What makes a nanobody fit a Sel1 repeat protein: questions and answers

The target is a Sel1 repeat family protein from Moritella, possibly one domain of it: MYETGHGVAQSYSDAINWYRKAAEQENIYAQTNLGDMYKKGLGVTKNNSEALIWYSKAAEQGYLKAKRRLKYLDGI
The binder is a nanobody, numbered sequentially along the chain shown, and its starting sequence is: QVQLQESGGGLVQAGGSLRLSCAASGHSIITRTVGWFRQAPGKEREFVGAIRVRDGRTSYADSVKDRFTISRDNAKNTVYLEMNNLKPEDTAVYYCAAIDIRRGPGDYLNVRIYWGQGTQVTVSS

Here is the predicted structure of the unmutated complex.
């Protein structure tokens, strides 16, 4: 992959599309990773509310990493 | 247990306004985050915005920022989505969700998400 000033942002955009598809199929790892991307603003505008929701989906299924993410996610 | 019911959907012309309601029953949502989502035909469900009900702090997706406003009425246990300057691409089924997170000692978290049934919004050109 050839990197330009926008190459990193395009790679994250591709990753978000893959994670979103898997996350909608209730994949807990994809849900947690998608949450991380919204929290950090990777490929999307930073959005802690959307991060909260994706983490909550994974945490509701019992994923401990997502629960830890929620524990330390500052108030939206 | 929380049960959510959306209402206020319908057909509206482009440029118009519509207010959706998300009424909760079963217990108070005052200590919860409530999110709004939408799903257009053939598309994945997308985040619209959210409100932390206790203090009213809101957040919005870029596509609706400055056109949509989320508010609350704690006495009625209800959250609203005010949609202004509507566009045909806003056509979707709109859902609300209440995110219930209970924290305990150590790493204990009990997380539940309560979803509404959805209400259709159709924006004609």
């Amino acid at each position: 992959m050839y990197e330009t000033g926008h190459g990193v942002a395009q790679s994250y955009s591709d990753a978000i599309n893959w994670y979103r598809k898997a996350a909608e199929q209730e994949n807990i790892y994809a849900q947690t990773n998608l949450g991380d991307m919204y929290k950090k603003g990777l490929g999307v505008t930073k959005n802690n509310s959307e991060a909260l929701i994706w983490y909550s989906k994974a945490a509701e299924q019992g994923y401990l990493k997502a629960k830890r993410r929620l524990k330390y996610l500052d108030g939206i | 247990q929380v049960q959510l019911q959306e209402s206020g959907g319908g057909l509206v012309q482009a440029g118009g306004s519509l207010r959706l309601s998300c009424a909760a029953s079963g217990h108070s949502i005052i200590t919860r985050t409530v999110g709004w989502f939408r799903q257009a035909p053939g598309k994945e469900r997308e985040f619209v915005g959210a409100i932390r009900v206790r203090d009213g702090r809101t957040s919005y997706a870029d596509s609706v920022k400055d056109r949509f406003t989320i508010s609350r009425d704690n006495a009625k246990n209800t959250v609203y989505l005010e949609m202004n300057n509507l566009k045909p691409e806003d056509t979707a089924v709109y859902y609300c969700a209440a995110i219930d997170i209970r924290r305990g000692p150590g790493d204990y978290l009990n997380v539940r998400i309560y979803w509404g049934q959805g209400t259709q919004v159709t924006v004609s050109s």

Structures and outcomes alike are computed by a model that scores predicted interfaces; nothing here is measured.

Q: What does the site look like?
A: It is mostly helix surface. The target offers a greasy strip (Leu52, Ile53, Ala59, Leu70) bordered by charges (Glu60, Lys67, Lys71), with loop residues Thr45, Asn47, Asp74 and Ile76 at the edges. In the starting model, binder CDR3 covers most of this: Ile99, Ile101, Leu109, Val111 and Ile113 lie against the strip, while Asp107 and Arg112 pair with target charges. Framework Phe37 and Phe47 cover Ile53, and CDR2 reaches the loops. Each mutant below is compared with the current lead, at first the starting design.

Q: What does Gly104Ala do, in the middle of CDR3?
A: Predicted binding is far weaker, and the current lead stays. Gly104 has no steady contact with the target, and the mutant's placement is too uncertain to read. The contacts do not explain the loss.

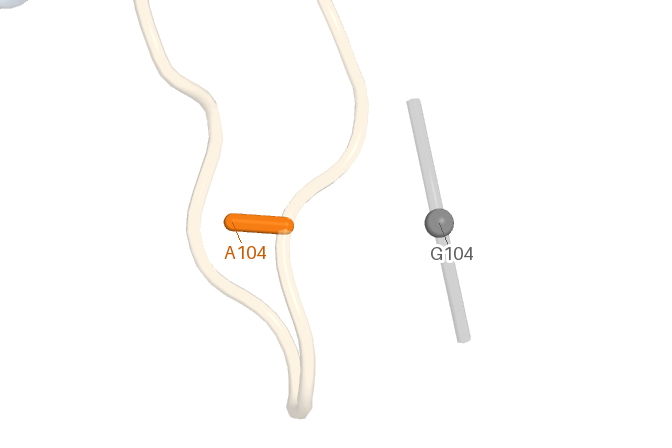
Gly104Ala in close-up, old side chain gray and new one orange; target residues would be blue, but none is close enough to be drawn. In every panel, a dashed line is a polar contact in that particular model; some don't hold up in repeat predictions, and the text doesn't count them.

Q: What happens with Arg52Tyr + Ile101Asn, one mutation in CDR2 and one in CDR3?
A: The pair is predicted to bind more weakly, so the lead is kept. Arg52 only grazes Gly75 and Ile76, whereas Ile101 rests on Leu70. Polar asparagine probably suits that greasy neighbor poorly, but the model is unsure of the new pose and the two mutations cannot be separated.

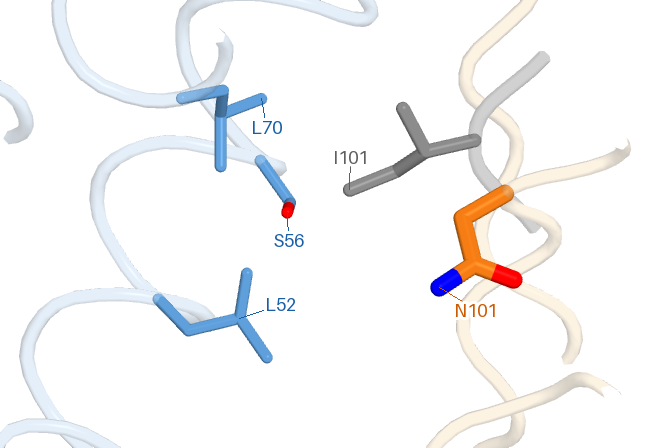
Ile101Asn laid onto the earlier pose, with target residues Leu52, Ser56 and Leu70.

Q: How does Val111Lys fare in CDR3?
A: It is computed to be strongly unfavorable, and the lead is unchanged. Val111 nestles against Ser56, Ala59, Glu60 and Leu70. Lysine could in principle meet Glu60, but its long, charged chain likely sits badly beside Ala59 and Leu70. No dependable pose emerges to show where it goes.

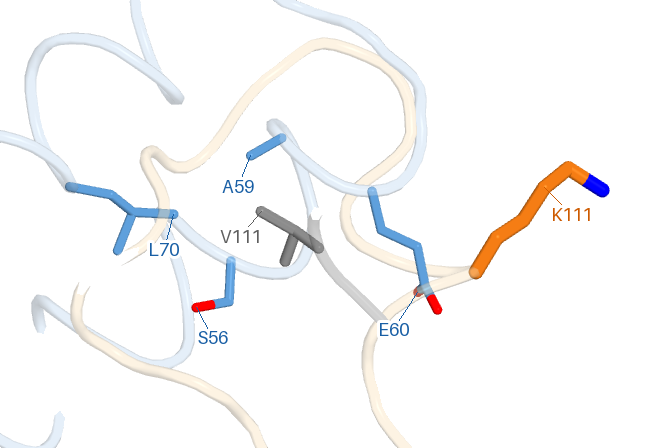
Val111Lys laid onto the earlier pose, with target residues Ser56, Ala59, Glu60 and Leu70.

Q: And Arg52Leu + Leu109Thr?
A: Predicted affinity falls steeply; the lead stays. Arg52 has only a light touch on the target, but Leu109 covers Lys67 and Lys71 and its backbone hydrogen-bonds to Lys67. Threonine offers less greasy surface, which may contribute, though the pair hides each mutation's share and the modelled pose is unreliable.

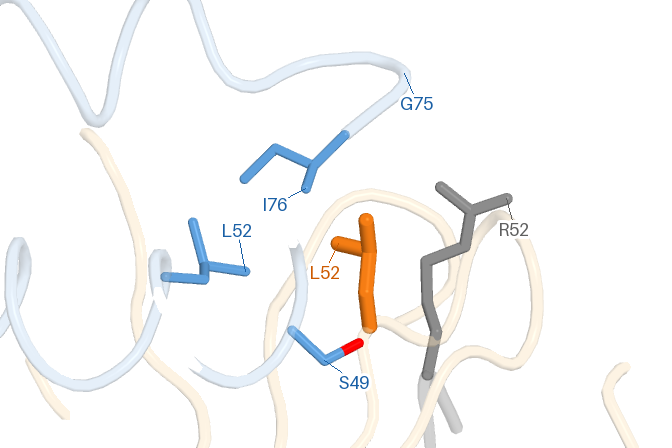
Arg52Leu in close-up, with target residues Ser49, Leu52, Gly75 and Ile76.

Q: What about Arg52Lys + Arg103Asp?
A: This mutant is predicted to bind much more weakly and is not carried forward. Arg52 lightly meets Gly75 and Ile76, and Arg103 does the same with Lys71. Neither contact is strong enough to account for so large a drop, and the uncertain new pose adds no explanation.

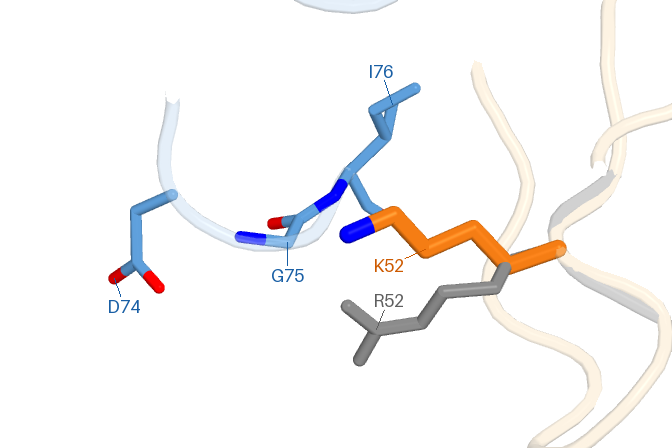
Arg52Lys laid onto the earlier pose, with target residues Asp74, Gly75 and Ile76.

Q: Does Ile101Met change anything in CDR3?
A: Predicted binding is about the same, and the current lead remains. Methionine, also greasy, still rests on Leu70, which plausibly explains the tolerance. Elsewhere, Arg112 loses its salt bridge with Glu60 in the model, without a visible penalty overall.

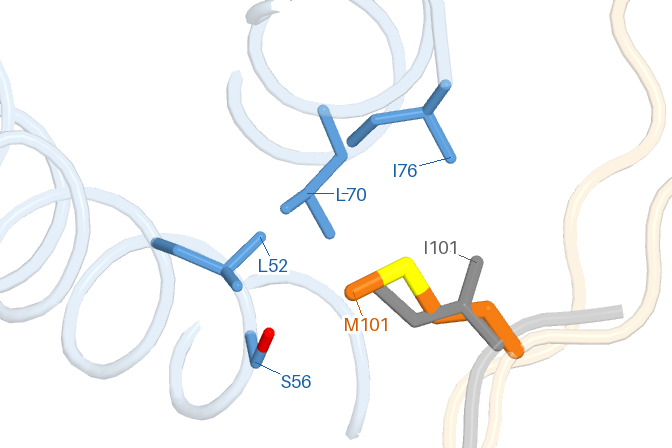
Ile101Met in close-up, with target residues Leu52, Ser56, Leu70 and Ile76.

Q: What comes of Ile30Arg + Tyr108Thr, in CDR1 and CDR3?
A: The pair is predicted to boost binding and becomes the current lead. Neither position steadily touches the target before or after. The visible changes lie elsewhere: Arg57 gains a salt bridge with Asp74, while Arg112 loses its one with Glu60. Any benefit is therefore indirect, and it cannot be assigned to either mutation.

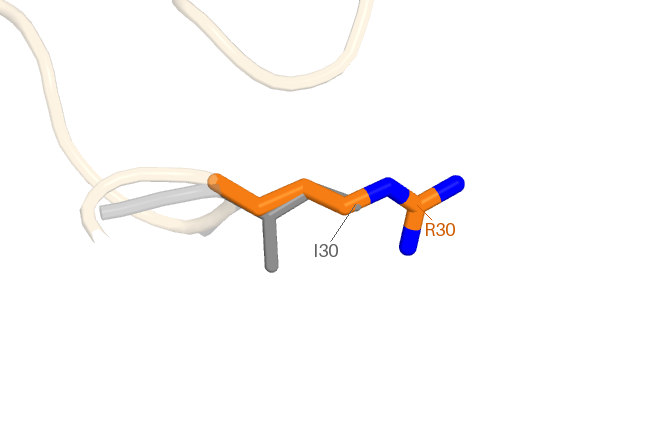
Ile30Arg in close-up; no target residue is close enough to be drawn.

Q: Within this new lead, what does Leu109Ile do?
A: It makes no clear difference to predicted affinity, so the lead is kept. Isoleucine is as greasy as leucine, and it keeps the backbone hydrogen bond to Lys67 and the contact with Lys71, though not the packing against Lys67. The Arg57 bridge to Asp74 and a backbone hydrogen bond from Asp107 to Lys71 also disappear.

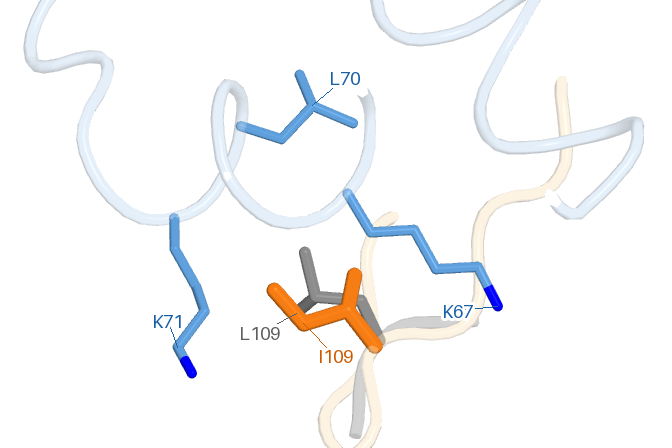
Leu109Ile in close-up, with target residues Lys67, Leu70 and Lys71.

Q: What does Gly104Ala do when placed in the current lead, which carries Arg30 and Thr108?
A: Here it is predicted to bind more tightly, and it becomes the lead. Residue 104 still has no steady contact. Leu109 now reaches Leu70, while Arg52 loses Gly75 and Ile99 loses Leu52. The same mutation was strongly unfavorable in the starting design, so its effect depends on the surrounding sequence; the contacts do not say how.

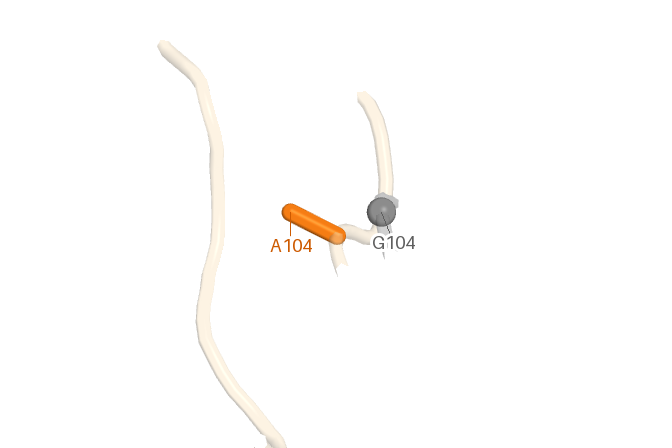
Gly104Ala in close-up; no target residue is close enough to be drawn.

Q: How does Leu109Asp + Ile113Tyr behave?
A: Predicted binding is much weaker, and the lead stands. Leu109 sits on Leu70 and Lys71; Ile113 covers Ser56, Lys57 and Glu60, with a backbone hydrogen bond to Glu60. Aspartate might attract the lysines but gives up greasy contact with Leu70. The pose is not trustworthy, and the pair leaves the blame open.

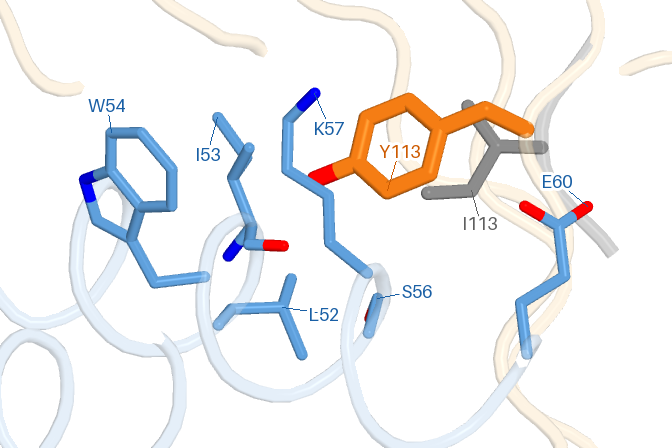
Ile113Tyr laid onto the earlier pose, with target residues Leu52, Ile53, Trp54, Ser56, Lys57 and Glu60.

Q: Is Val111Gln, polar but uncharged, any different from lysine there?
A: No: it too is computed to be highly unfavorable, and the lead does not change. Val111 lies against Ser56, Ala59 and Glu60. Since glutamine carries no charge, polarity or length may be enough to spoil this spot, although the model cannot settle on a pose.

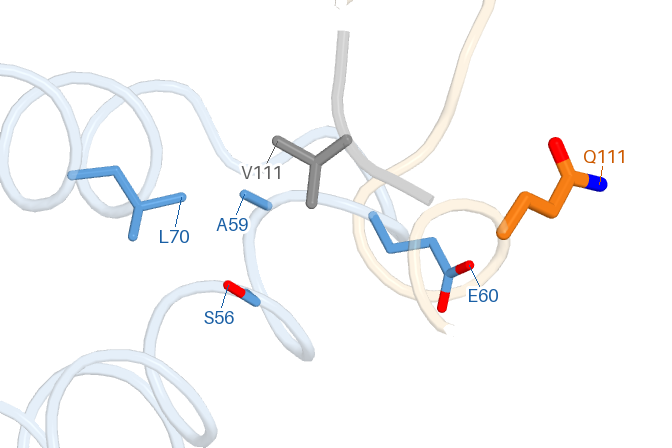
Val111Gln laid onto the earlier pose, with target residues Ser56, Ala59, Glu60 and Leu70.

Q: What does Ile113Tyr do on its own?
A: Predicted affinity drops heavily, and the mutation is not kept. Yet tyrosine retains every contact isoleucine made and adds a side-chain hydrogen bond to the backbone of Ile53. The contact list does not explain the loss; tyrosine's greater bulk may carry a cost that the list does not show.

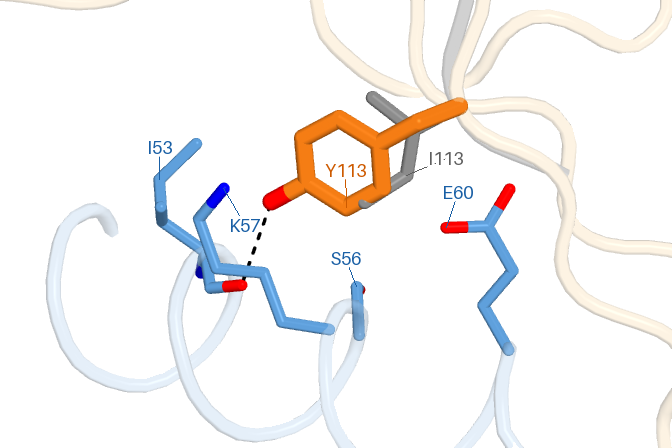
Ile113Tyr in close-up, with target residues Ile53, Ser56, Lys57 and Glu60.

Q: What about Arg103Lys + Val111Asp?
A: This mutant is predicted to bind far more weakly, leaving the lead in place. Arg103 hydrogen-bonds to the backbone of Ile76, and Val111 sits by Ser56, Ala59 and Glu60. Aspartate would bring a negative charge near Glu60, a likely clash of like charges. The share due to Arg103Lys is unknown, and the pose is unclear.

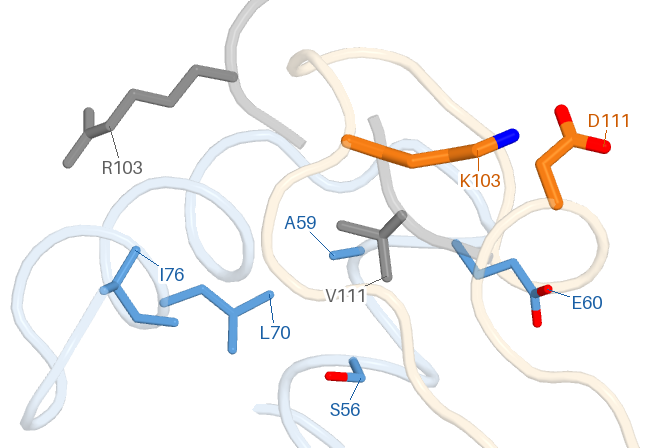
Val111Asp and Arg103Lys laid onto the earlier pose, with target residues Ser56, Ala59, Glu60, Leu70 and Ile76.

Q: In CDR2, how does Ser59Leu fare?
A: It is predicted to diminish binding severely, so the lead is retained. Ser59 is small and hydrogen-bonds to Asn47. Leucine cannot make that side-chain bond and is bulkier; either could matter, and the unreliable pose does not decide between them.

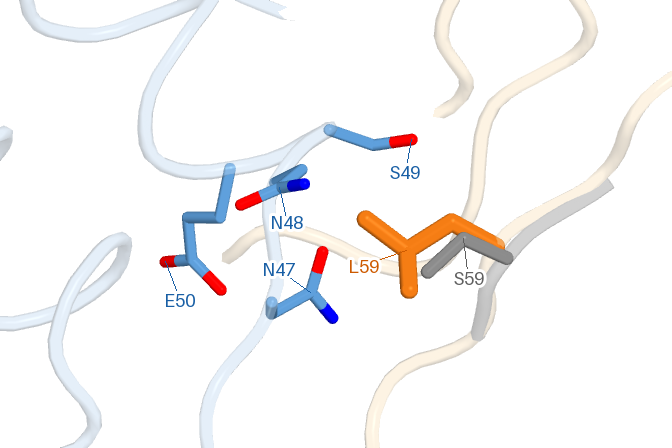
Ser59Leu laid onto the earlier pose, with target residues Asn47, Asn48, Ser49 and Glu50.

Q: And Ser59Gly, at the same position?
A: Predicted binding is stronger, and this mutant becomes the current lead. Glycine also loses the hydrogen bond to Asn47, keeping just a slight touch on Ser49, so that bond does not seem essential. Phe47 gains contact with Ser49, while Arg32 loses Ile76. Together with the leucine result, this suggests that small size matters here.

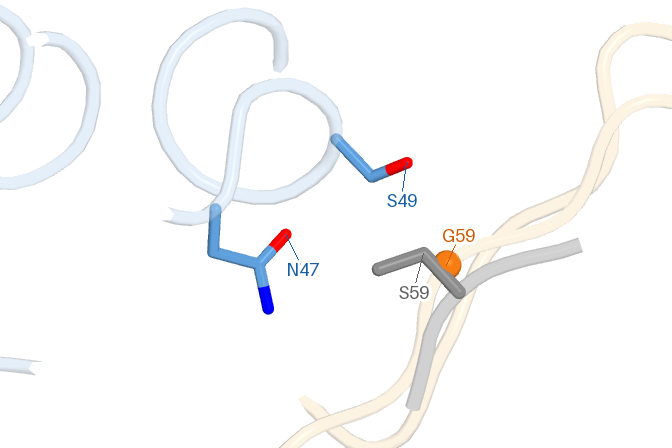
Ser59Gly in close-up, with target residues Asn47 and Ser49.

Q: What do Ile99Val + Ile101Leu do, both greasy for greasy?
A: Predicted affinity falls a long way, and the lead stays. Val99 keeps Leu52 but loses Ile53; Leu101 has only faint contact with Ser56 and Leu70, and loses Ile76. The binder shifts, and Arg112 lets go of Glu60. Slight changes of shape may matter, but the two mutations are not separated.

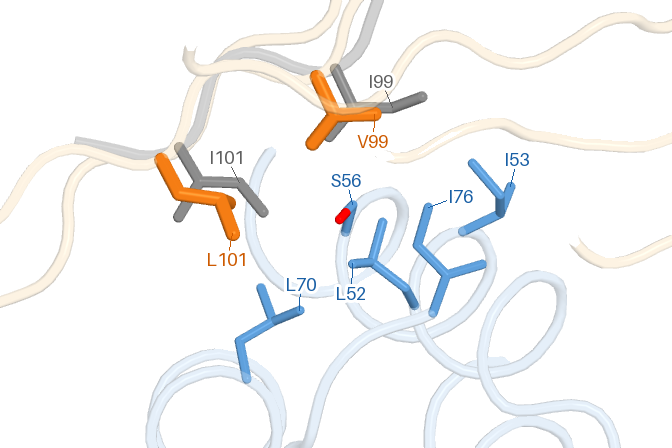
Ile99Val and Ile101Leu in close-up, with target residues Leu52, Ile53, Ser56, Leu70 and Ile76.

Q: What does Ile99Thr do alone?
A: It is computed to be very unfavorable, and the lead is unchanged. Ile99 lies firmly against Leu52 and Ile53; threonine, smaller and more polar, only skims them and Ser56. Val111 picks up Leu70, but that does not compensate.

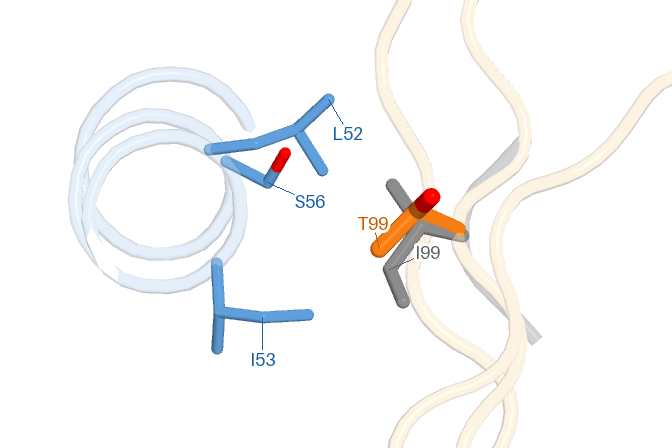
Ile99Thr in close-up, with target residues Leu52, Ile53 and Ser56.

Q: Which design is best overall?
A: The one carrying Ile30Arg + Tyr108Thr + Gly104Ala + Ser59Gly, predicted to bind far more strongly than the start: QVQLQESGGGLVQAGGSLRLSCAASGHSIRTRTVGWFRQAPGKEREFVGAIRVRDGRTGYADSVKDRFTISRDNAKNTVYLEMNNLKPEDTAVYYCAAIDIRRAPGDTLNVRIYWGQGTQVTVSS

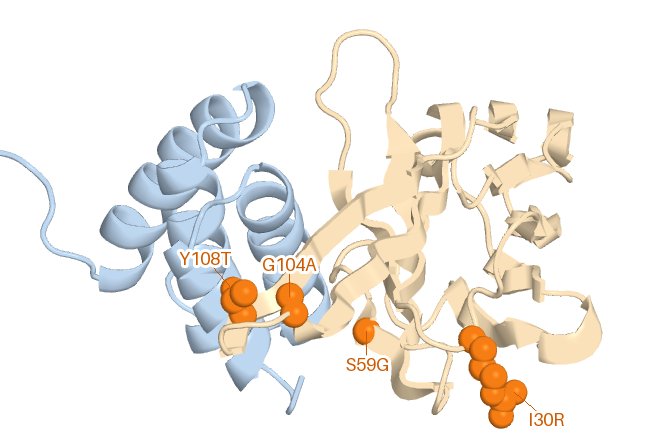
The whole final complex, target pale blue and binder pale orange, with the side chains that differ from the start as orange spheres.

Q: What does this target want from a binder?
A: The predictions favor a greasy CDR3 core. Position 99 wants isoleucine against Leu52 and Ile53; threonine fails alone. Position 111 wants valine beside Ser56, Ala59 and Glu60; lysine and glutamine each fail alone, and aspartate fails in a pair. Position 113 favors isoleucine over tyrosine. Positions 101 and 109 are more forgiving: methionine and isoleucine, respectively, are tolerated, while the polar replacements there were tried only in pairs that lost.

Position 59 favors glycine over serine, and leucine is to be avoided. Around the rim, the final model pairs Arg57 with Asp74, Asp107 with Lys71 and Arg112 with Glu60. Those residues are sensible to keep, though none was itself mutated, and the Arg112 bridge disappears in one neutral and one improved mutant. Phe37 and Phe47 cover Ile53 and are likewise untested. Glu44 sits near the target's Glu24, a like-charge pairing that might be worth relieving.

Positions 52 and 103 remain unresolved, because they changed only in losing pairs. Finally, residues that never touch the target can still matter: Gly104Ala loses in one background and gains in another, so a mutation may deserve a second look once the lead has changed.